Nanobody variants against an Aeromicrobium phosphoglycerate mutase

The target was phosphoglycerate mutase from Aeromicrobium, possibly a single domain of it: MIGWLRHGESTWNAAGRLQFGDRTPPLTRVGRAQARAAAEALRGAPYRVLLTSPAVRAVQTAEIVSSALGLTPVLDARLVERGRQETVDEVRIRILAVLRAHGDDLLLVTHGDTIAIAVELLTGRPCPVPGNADLISTAPTGLNGGAASLDLPC

The starting binder was this nanobody, numbered sequentially rather than by an antibody scheme: DVQLVESGGGLVQAGGSLGLSCAASGTISDVLTVGWYRQAPGKQREMVATSISGDFTYYADSAKGRFTISRDNAKNTVYLQMNSLKPEDTAVYYCNYLLLRGDGGLERYWGQGTQVTVSS

Predicted starting complex, target first:
Amino acid sequence: MIGWLRHGESTWNAAGRLQFGDRTPPLTRVGRAQARAAAEALRGAPYRVLLTSPAVRAVQTAEIVSSALGLTPVLDARLVERGRQETVDEVRIRILAVLRAHGDDLLLVTHGDTIAIAVELLTGRPCPVPGNADLISTAPTGLNGGAASLDLPC
Amino acid sequence: DVQLVESGGGLVQAGGSLGLSCAASGTISDVLTVGWYRQAPGKQREMVATSISGDFTYYADSAKGRFTISRDNAKNTVYLQMNSLKPEDTAVYYCNYLLLRGDGGLERYWGQGTQVTVSS
């Protein structure tokens, strides 16, 4: 199982600002409350690894949910939000690298466009951008280990 | 700022080989991806081969089994070895770096390109 958790509301989300990969905007009070609610929903879930984007809003979200899971967050730069000039396929490739590196039973704290792209990649179905602190689950991939060469689905 | 300079392009007969290189200079930190793109006349630029952080690679279907990307981090240089070249491989080849900046943003850099021409 792979869990996809969008970070809680940041100060730039509340202001309607775009946050292309920017690390600086932290969680709002509402964003922290959203992350605590997600932590309660996740309590005792059988995730093996907790990964997070290095963005402050994602790290803060991961720190809040970590105690409910008994896991220490691990930073992974491949989980940053889609860059302004980054294509969908380029995001897909770095997401596949993460999944190949870590296998299944992951909780990934990341960003709206990245989750929508990853979920569509894995399910073959369009995924709307999730709301702040929304959790989406996808089926096990079986990708752990194997060849370092990556393939995009047709 | 980062500057990228491609070299190794030229004219080669079908079935031949070429090695491309891309020398990077300037402030290079936190490389997320580095790769090779190409653009044939009248076509959109397309990804050919990409090296992703964590020692993963991606090759476009048209390049698989024929092209190999490699890096020499000591020289800040990325290579593309192209074997079994076909006329369809004729294009301007560009190297590209995608960097994670200290502020968490992504920044993309392109070279000026090197022409590869494969004659039938």
């Amino acid at each position: 199982m792979i869990g996809w958790l969008r970070h809680g509301e940041s100060t730039w989300n509340a202001a309607g600002r775009l946050q292309f990969g920017d690390r600086t905007p932290p969680l709002t009070r509402v964003g922290r409350a959203q992350a605590r609610a997600a932590a309660e929903a996740l309590r005792g879930a059988p995730y093996r690894v907790l990964l997070t984007s290095p963005a402050v809003r994602a790290v803060q979200t991961a720190e809040i949910v970590s105690s409910a899971l008994g896991l220490t967050p691990v930073l992974d730069a491949r989980l940053v939000e889609r860059g302004r000039q980054e294509t969908v396929d380029e995001v897909r490739i770095r997401i596949l690298a993460v999944l190949r590196a870590h296998g299944d039973d992951l909780l990934l704290v990341t960003h709206g466009d990245t989750i929508a792209i990853a979920v569509e990649l894995l399910t073959g179905r369009p995924c709307p951008v999730p709301g702040n602190a929304d959790l989406i689950s996808t089926a096990p991939t079986g990708l752990n280990g194997g060849a370092a060469s990556l393939d995009l689905p047709c | 700022d980062v500057q990228l300079v491609e070299s190794g392009g030229g004219l080669v007969q079908a079935g031949g080989s070429l090695g491309l290189s891309c020398a990077a200079s300037g402030t290079i930190s936190d490389v997320l991806t580095v790769g090779w793109y190409r653009q044939a006349p009248g076509k959109q630029r397309e990804m050919v081969a990409t090296s992703i952080s964590g020692d993963f690679t991606y090759y476009a279907d048209s390049a698989k089994g024929r092209f190999t990307i490699s890096r020499d981090n000591a020289k800040n240089t990325v290579y593309l070895q192209m074997n079994s070249l076909k006329p369809e491989d004729t294009a301007v080849y560009y190297c590209n770096y995608l960097l994670l900046r200290g502020d968490g943003g992504l920044e993309r850099y392109w070279g000026q390109g090197t022409q590869v021409t494969v004659s039938s």

All structures and effects on binding described here were computed, not measured.

1. The first variant was Tyr59Pro, in the binder's CDR2, where the tyrosine only grazed target Ser149 and Leu150. It came out far behind the starting design in the prediction, and the model could not place it on the target with any certainty. So marginal a contact hardly explained the loss. More likely proline, with its constrained backbone and missing amide hydrogen, distorted the strand carrying the binder's Thr57 and Tyr58, both of which met the target. The starting design remained the template.

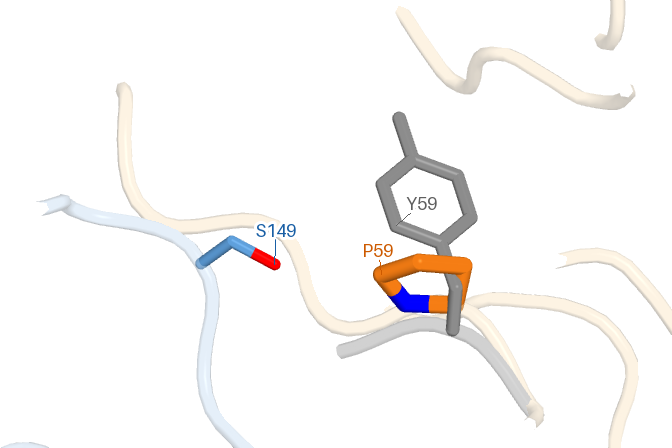
Tyr59Pro near target Ser149, with the old side chain in gray, the new one in orange and the target in blue. Each close-up shows one of several predicted models, with close polar atoms joined by dashes; the text follows the consensus of the predictions, so the two can differ.

2. Leu98Phe changed a CDR3 residue that made only slight contact with target Glu86. The change was predicted to be advantageous, and this variant became the template. Phe98 lay against target Glu86 and Glu90, while the binder's Leu106 moved from target Val80 to Gly83. The larger ring probably filled space that leucine had left open, since even glutamates offer a nonpolar surface along their methylene groups.

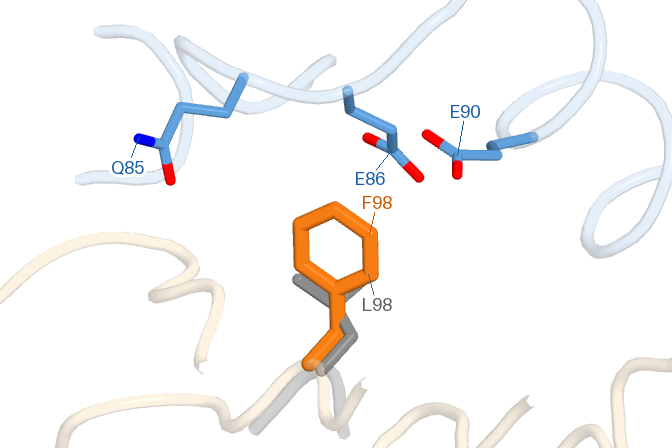
Leu98Phe with target Gln85, Glu86 and Glu90.

3. Asp55Ile replaced a CDR2 aspartate that just reached target Ala148. Predicted binding was much weaker than for the template. Ile55 only brushed target Thr141 and Ala148, and the nanobody shifted on the surface. Its Ser53 lost a backbone hydrogen bond to target Arg78, Phe98 left target Glu90, and Leu100 left target Ala77. Aspartate is well suited to tight turns and β-branched isoleucine is not, so the damage may have begun with the shape of the loop.

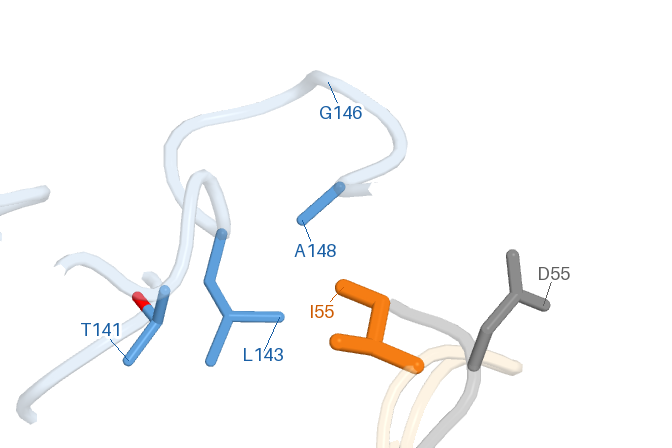
Asp55Ile with target Thr141, Leu143, Gly146 and Ala148.

4. In Tyr58Glu, the residue replaced was a CDR2 tyrosine that rested against target Ile93 and Leu152. By the model, this variant was far less likely to bind, and no reliable complex emerged. The ring had covered a hydrophobic patch, and a carboxylate there would presumably have given up its water without finding a partner among those aliphatic side chains.

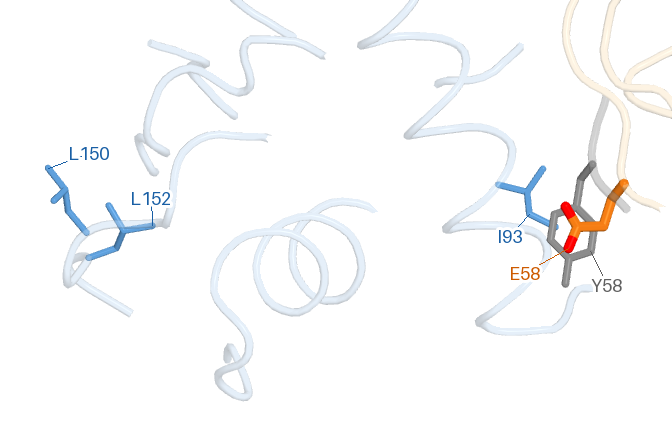
Tyr58Glu with target Ile93, Leu150 and Leu152.

5. Gly105Ser added a small side chain in CDR3, where the glycine skimmed target Gly21 and Asp22. It was predicted to be tolerated, with no clear gain, so the template was kept. Ser105 formed a main-chain hydrogen bond with the backbone of target Gly21, and the binder's Arg108 gained a backbone hydrogen bond to target Gln85. Such bonds at the rim of an interface may do little more than replace bonds to water.

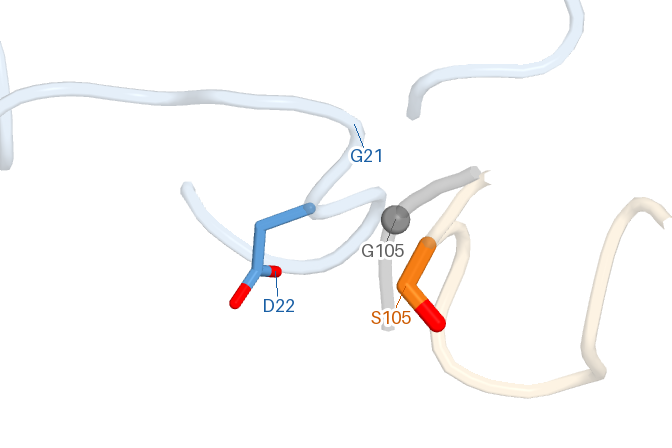
Gly105Ser with target Gly21 and Asp22.

6. Gly54His altered the CDR2 turn at a glycine in glancing contact with target Arg78. The variant came out behind in the prediction. His54 found no lasting partner, and the binder's Ser53 lost its bond to target Arg78. Binder Phe56 slid from target Ala101 and Ala148 toward Leu96, Leu106 regained target Val80, and the binder's Asp61 came close to the like charge of target Asp151. The turn may have needed a backbone conformation that glycine adopts more easily than other residues.

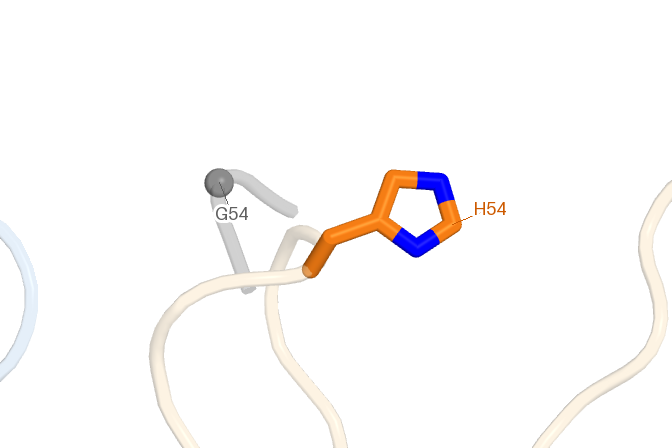
Gly54His, with no target residue close enough to be drawn.

7. Gly104Asp introduced a carboxylate into CDR3, at a glycine lightly touching target Gly21, Asp22 and Arg23. Predicted binding was stronger, and the variant, now Leu98Phe/Gly104Asp, became the template. Asp104 lay against target Ala55 and formed a salt bridge with target Arg57. The binder's neighboring Asp103 settled onto target Thr24 and Ala55, making a main-chain hydrogen bond with the latter, while Leu100 withdrew from target Ala77 and Val80. An acid suited this arginine-bearing edge, although simply replacing a flexible glycine could also have helped by steadying the loop.

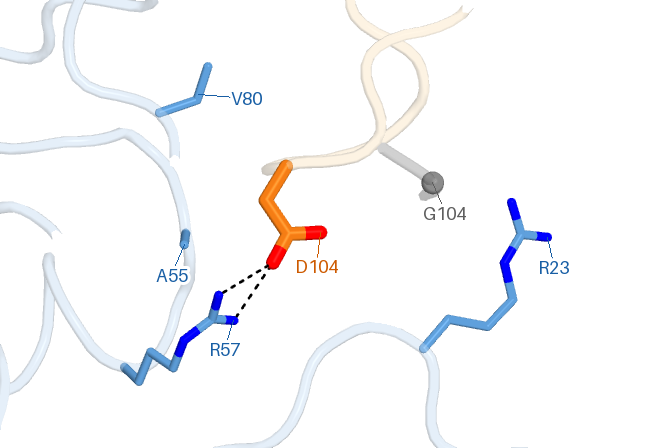
Gly104Asp with target Arg23, Ala55, Arg57 and Val80.

8. Ile52Ser shortened a CDR2 side chain that nestled among target Arg78, Ile93 and Arg94. It was predicted to be severely damaging, and the model gave no trustworthy binding mode. Isoleucine had supplied nonpolar bulk against target Ile93 and the aliphatic stems of the arginines. Serine probably left a cavity in the middle of the interface.

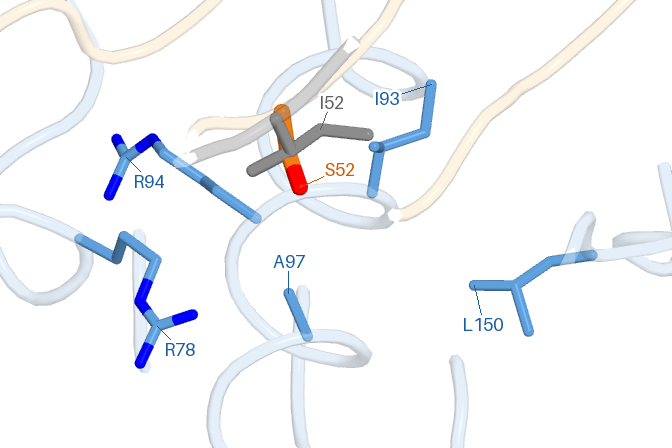
Ile52Ser with target Arg78, Ile93, Arg94, Ala97 and Leu150.

9. Asp55Asn returned to the CDR2 aspartate at the fringe of target Ala148. This variant came out level with the template in the prediction and was not carried forward. Asn55 remained peripheral, near target Ala147 and Ala148, and the binder's Thr50 picked up a contact with target Ile93. Set beside the isoleucine result, this suggested that the charge was dispensable and that a small, polar, turn-compatible residue was what mattered.

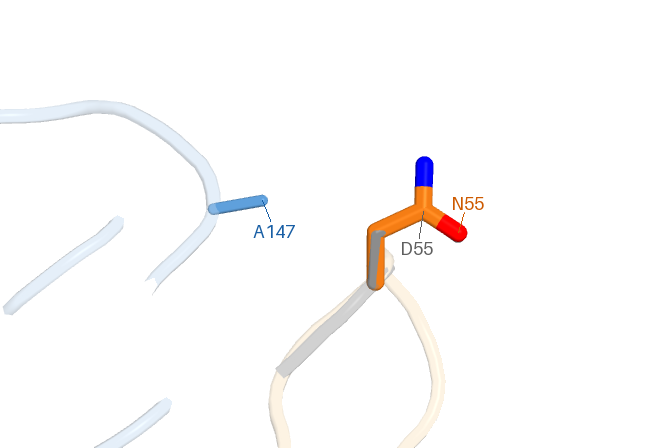
Asp55Asn with target Ala147.

10. Asp103Arg reversed a charge in CDR3. The aspartate sat against target Thr24 and Ala55 and was hydrogen-bonded to the backbone of Ala55 and Val56. Predicted binding was essentially unchanged, and the template stayed. Arg103 lay near the like-charged target Arg17, and the binder's Asp104 gave up target Ala55 and the Arg57 salt bridge for a main-chain bond to target Gly21. Binder Leu100 regained target Ala77, and Tyr58 reached target Leu150. The tip of CDR3 seemed able to trade one set of contacts for another at little cost.

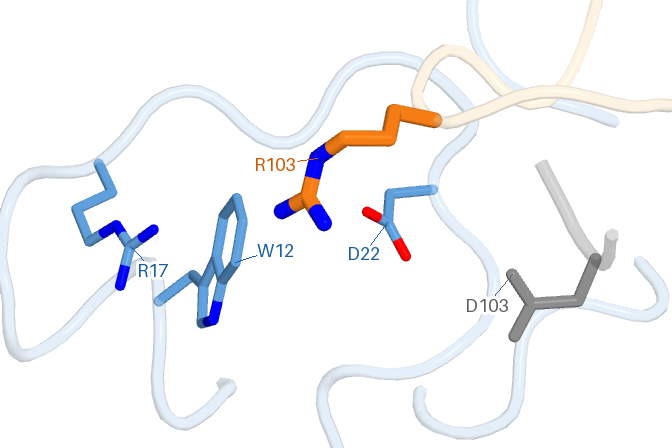
Asp103Arg with target Trp12, Arg17 and Asp22.

11. Leu32Asp placed an acid in CDR1, where leucine leaned on target Ala77 and Arg78. The model judged it much less likely to bind than the template. Despite the nearby arginine, Asp32 made no persistent contact. The binder's Ile52 lost target Arg94, Ser53 lost its bond to target Arg78, and Leu106 left target Gly83, with only a contact between Tyr58 and target Leu150 in return. Target Arg78 apparently served here as a surface for nonpolar packing, which an opposite charge could not replace.

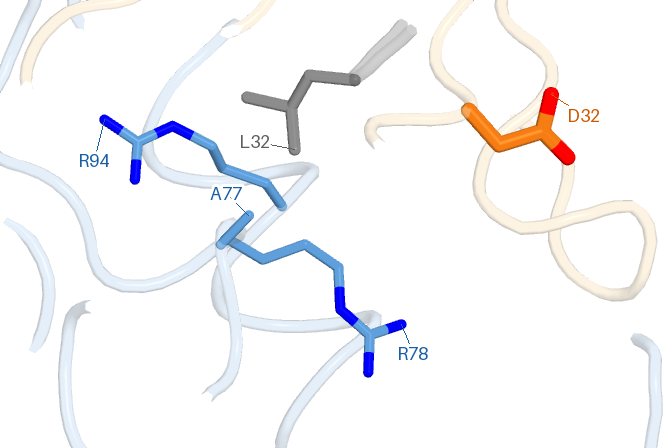
Leu32Asp with target Ala77, Arg78 and Arg94.

12. Gly54Ala added just a methyl group to the CDR2 glycine beside target Arg78. Predicted binding was weaker. Ala54 had no stable contact, the binder's Ser53 again lost its bond to target Arg78, and Phe56 again moved from target Ala101 toward Leu96. Binder Thr57 also lost its main-chain bond with target Leu150. That alanine and histidine disturbed the loop so similarly pointed to a backbone preference for glycine, whatever the size of the replacement.

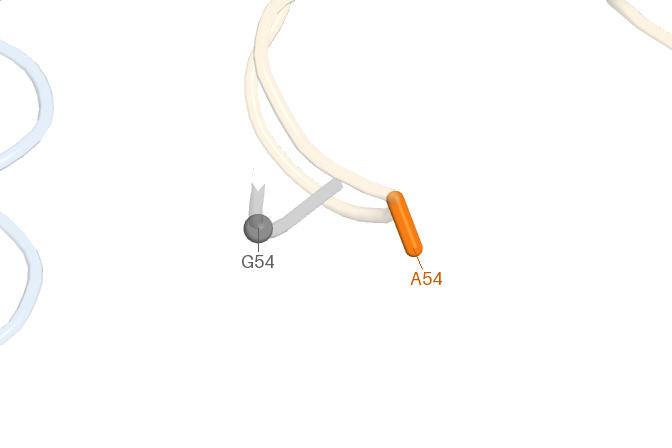
Gly54Ala, with no target residue near enough to appear.

13. Phe56Leu exchanged the CDR2 ring that spanned target Ala97, Arg100, Ala101, Ala148 and Leu150 for a smaller aliphatic group. The variant fell far behind in the prediction. Leu56 reached only target Ala97 and Ala148, while the binder's Ile52 lost target Arg94 and Ser53 lost its bond to target Arg78. Hydrophobicity alone was seemingly not enough. The broad ring probably both filled this site and held the rest of CDR2 in register.

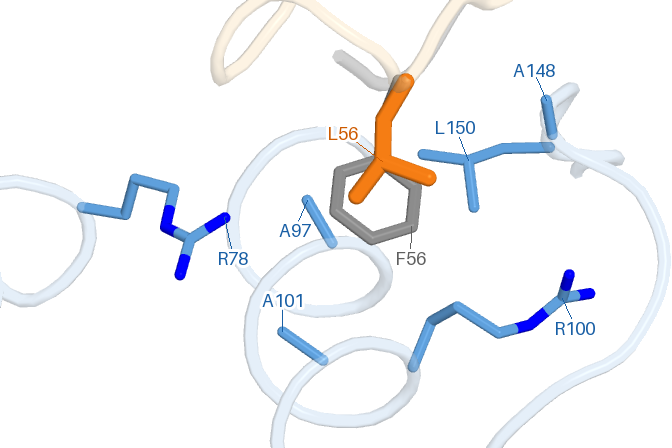
Phe56Leu with target Arg78, Ala97, Arg100, Ala101, Ala148 and Leu150.

14. Phe56Gly removed the same side chain altogether from its seat between the target's helix at Ala97 to Ala101 and its loop at Ala148 to Leu150. This was predicted to be highly damaging, with no dependable placement of the nanobody. Glycine would have emptied the site and loosened the backbone, consistent with the ring acting as an anchor.

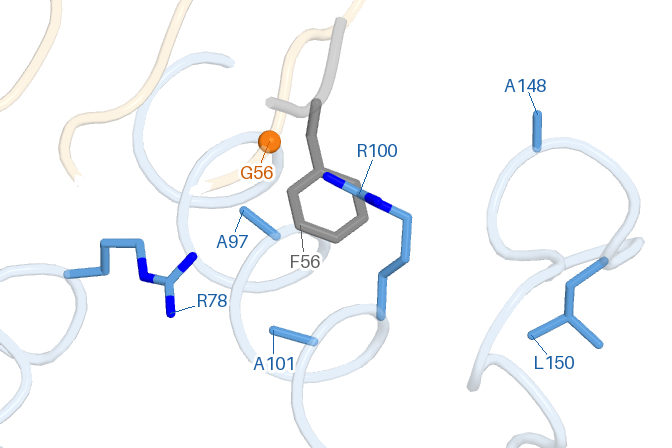
Phe56Gly with target Arg78, Ala97, Arg100, Ala101, Ala148 and Leu150.

15. Asp104Thr neutralized the CDR3 residue that contacted target Ala55 and paired with target Arg57. It was predicted to be tolerated, about equal to the template, which was retained. Thr104 only skirted target Gly21 and Asp22. The binder's Asp103 let go of target Ala55 and Val56, while Leu100 came to rest on target Arg23 and Val80. The salt bridge therefore looked replaceable. The earlier gain may have owed something to losing the glycine, or the new leucine contacts may have compensated.

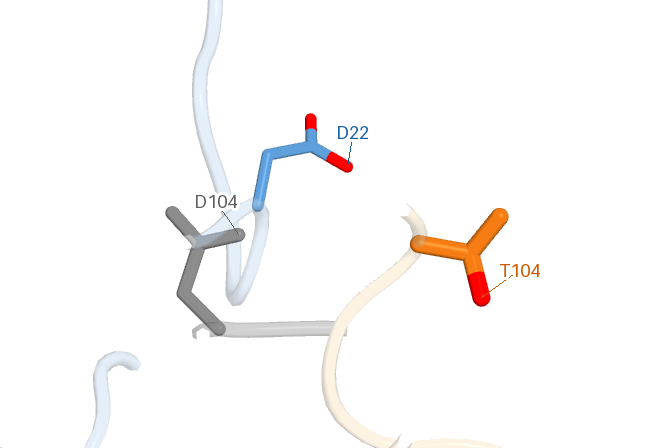
Asp104Thr with target Asp22.

The best design overall was Leu98Phe/Gly104Asp, which came out ahead of the start in the prediction and had a confidently modelled interface: DVQLVESGGGLVQAGGSLGLSCAASGTISDVLTVGWYRQAPGKQREMVATSISGDFTYYADSAKGRFTISRDNAKNTVYLQMNSLKPEDTAVYYCNYFLLRGDDGLERYWGQGTQVTVSS

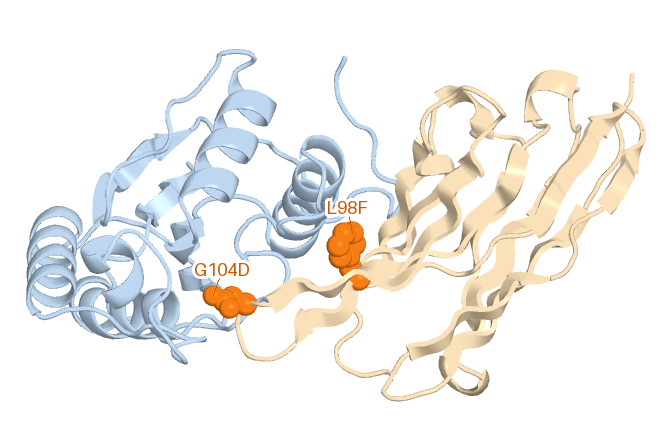
The final complex, with the target in pale blue, the binder in pale orange and the side chains changed from the start as orange spheres.

Taken together, the predictions favored a nonpolar core built around the binder's CDR2. It needed a broad aromatic ring at 56 for target Ala97, Arg100, Ala101, Ala148 and Leu150, a bulky hydrophobe like Ile52 against target Arg78, Ile93 and Arg94, and a side chain like Tyr58 over target Ile93 and Leu152. In CDR1, a hydrophobe like Leu32 suited target Ala77 and Arg78. The loop's shape appeared to matter too, with glycine preferred at 54 and aspartate or asparagine at 55. The backbone hydrogen bond from binder Ser53 to target Arg78 was missing in every poorer variant that could still be placed.

Around that core, the final model paired binder Thr57 with the backbone of target Ala148 and Leu150, Tyr37 and Arg108 with target Glu90, and Lys64 with target Asp151, while Met47 lay against target Glu90 and Ile93. None of these positions was varied, so their importance remained untested. CDR3 offered the room for improvement. The predictions favored phenylalanine over leucine at 98, against target Glu86, and aspartate over glycine at 104, with threonine about as good, and they tolerated the changes tried at 103 and 105. They argued against shrinking the core side chains, putting acids at 32 or 58 even with a target arginine nearby, and straining CDR2 with a side chain at 54, isoleucine at 55 or proline at 59.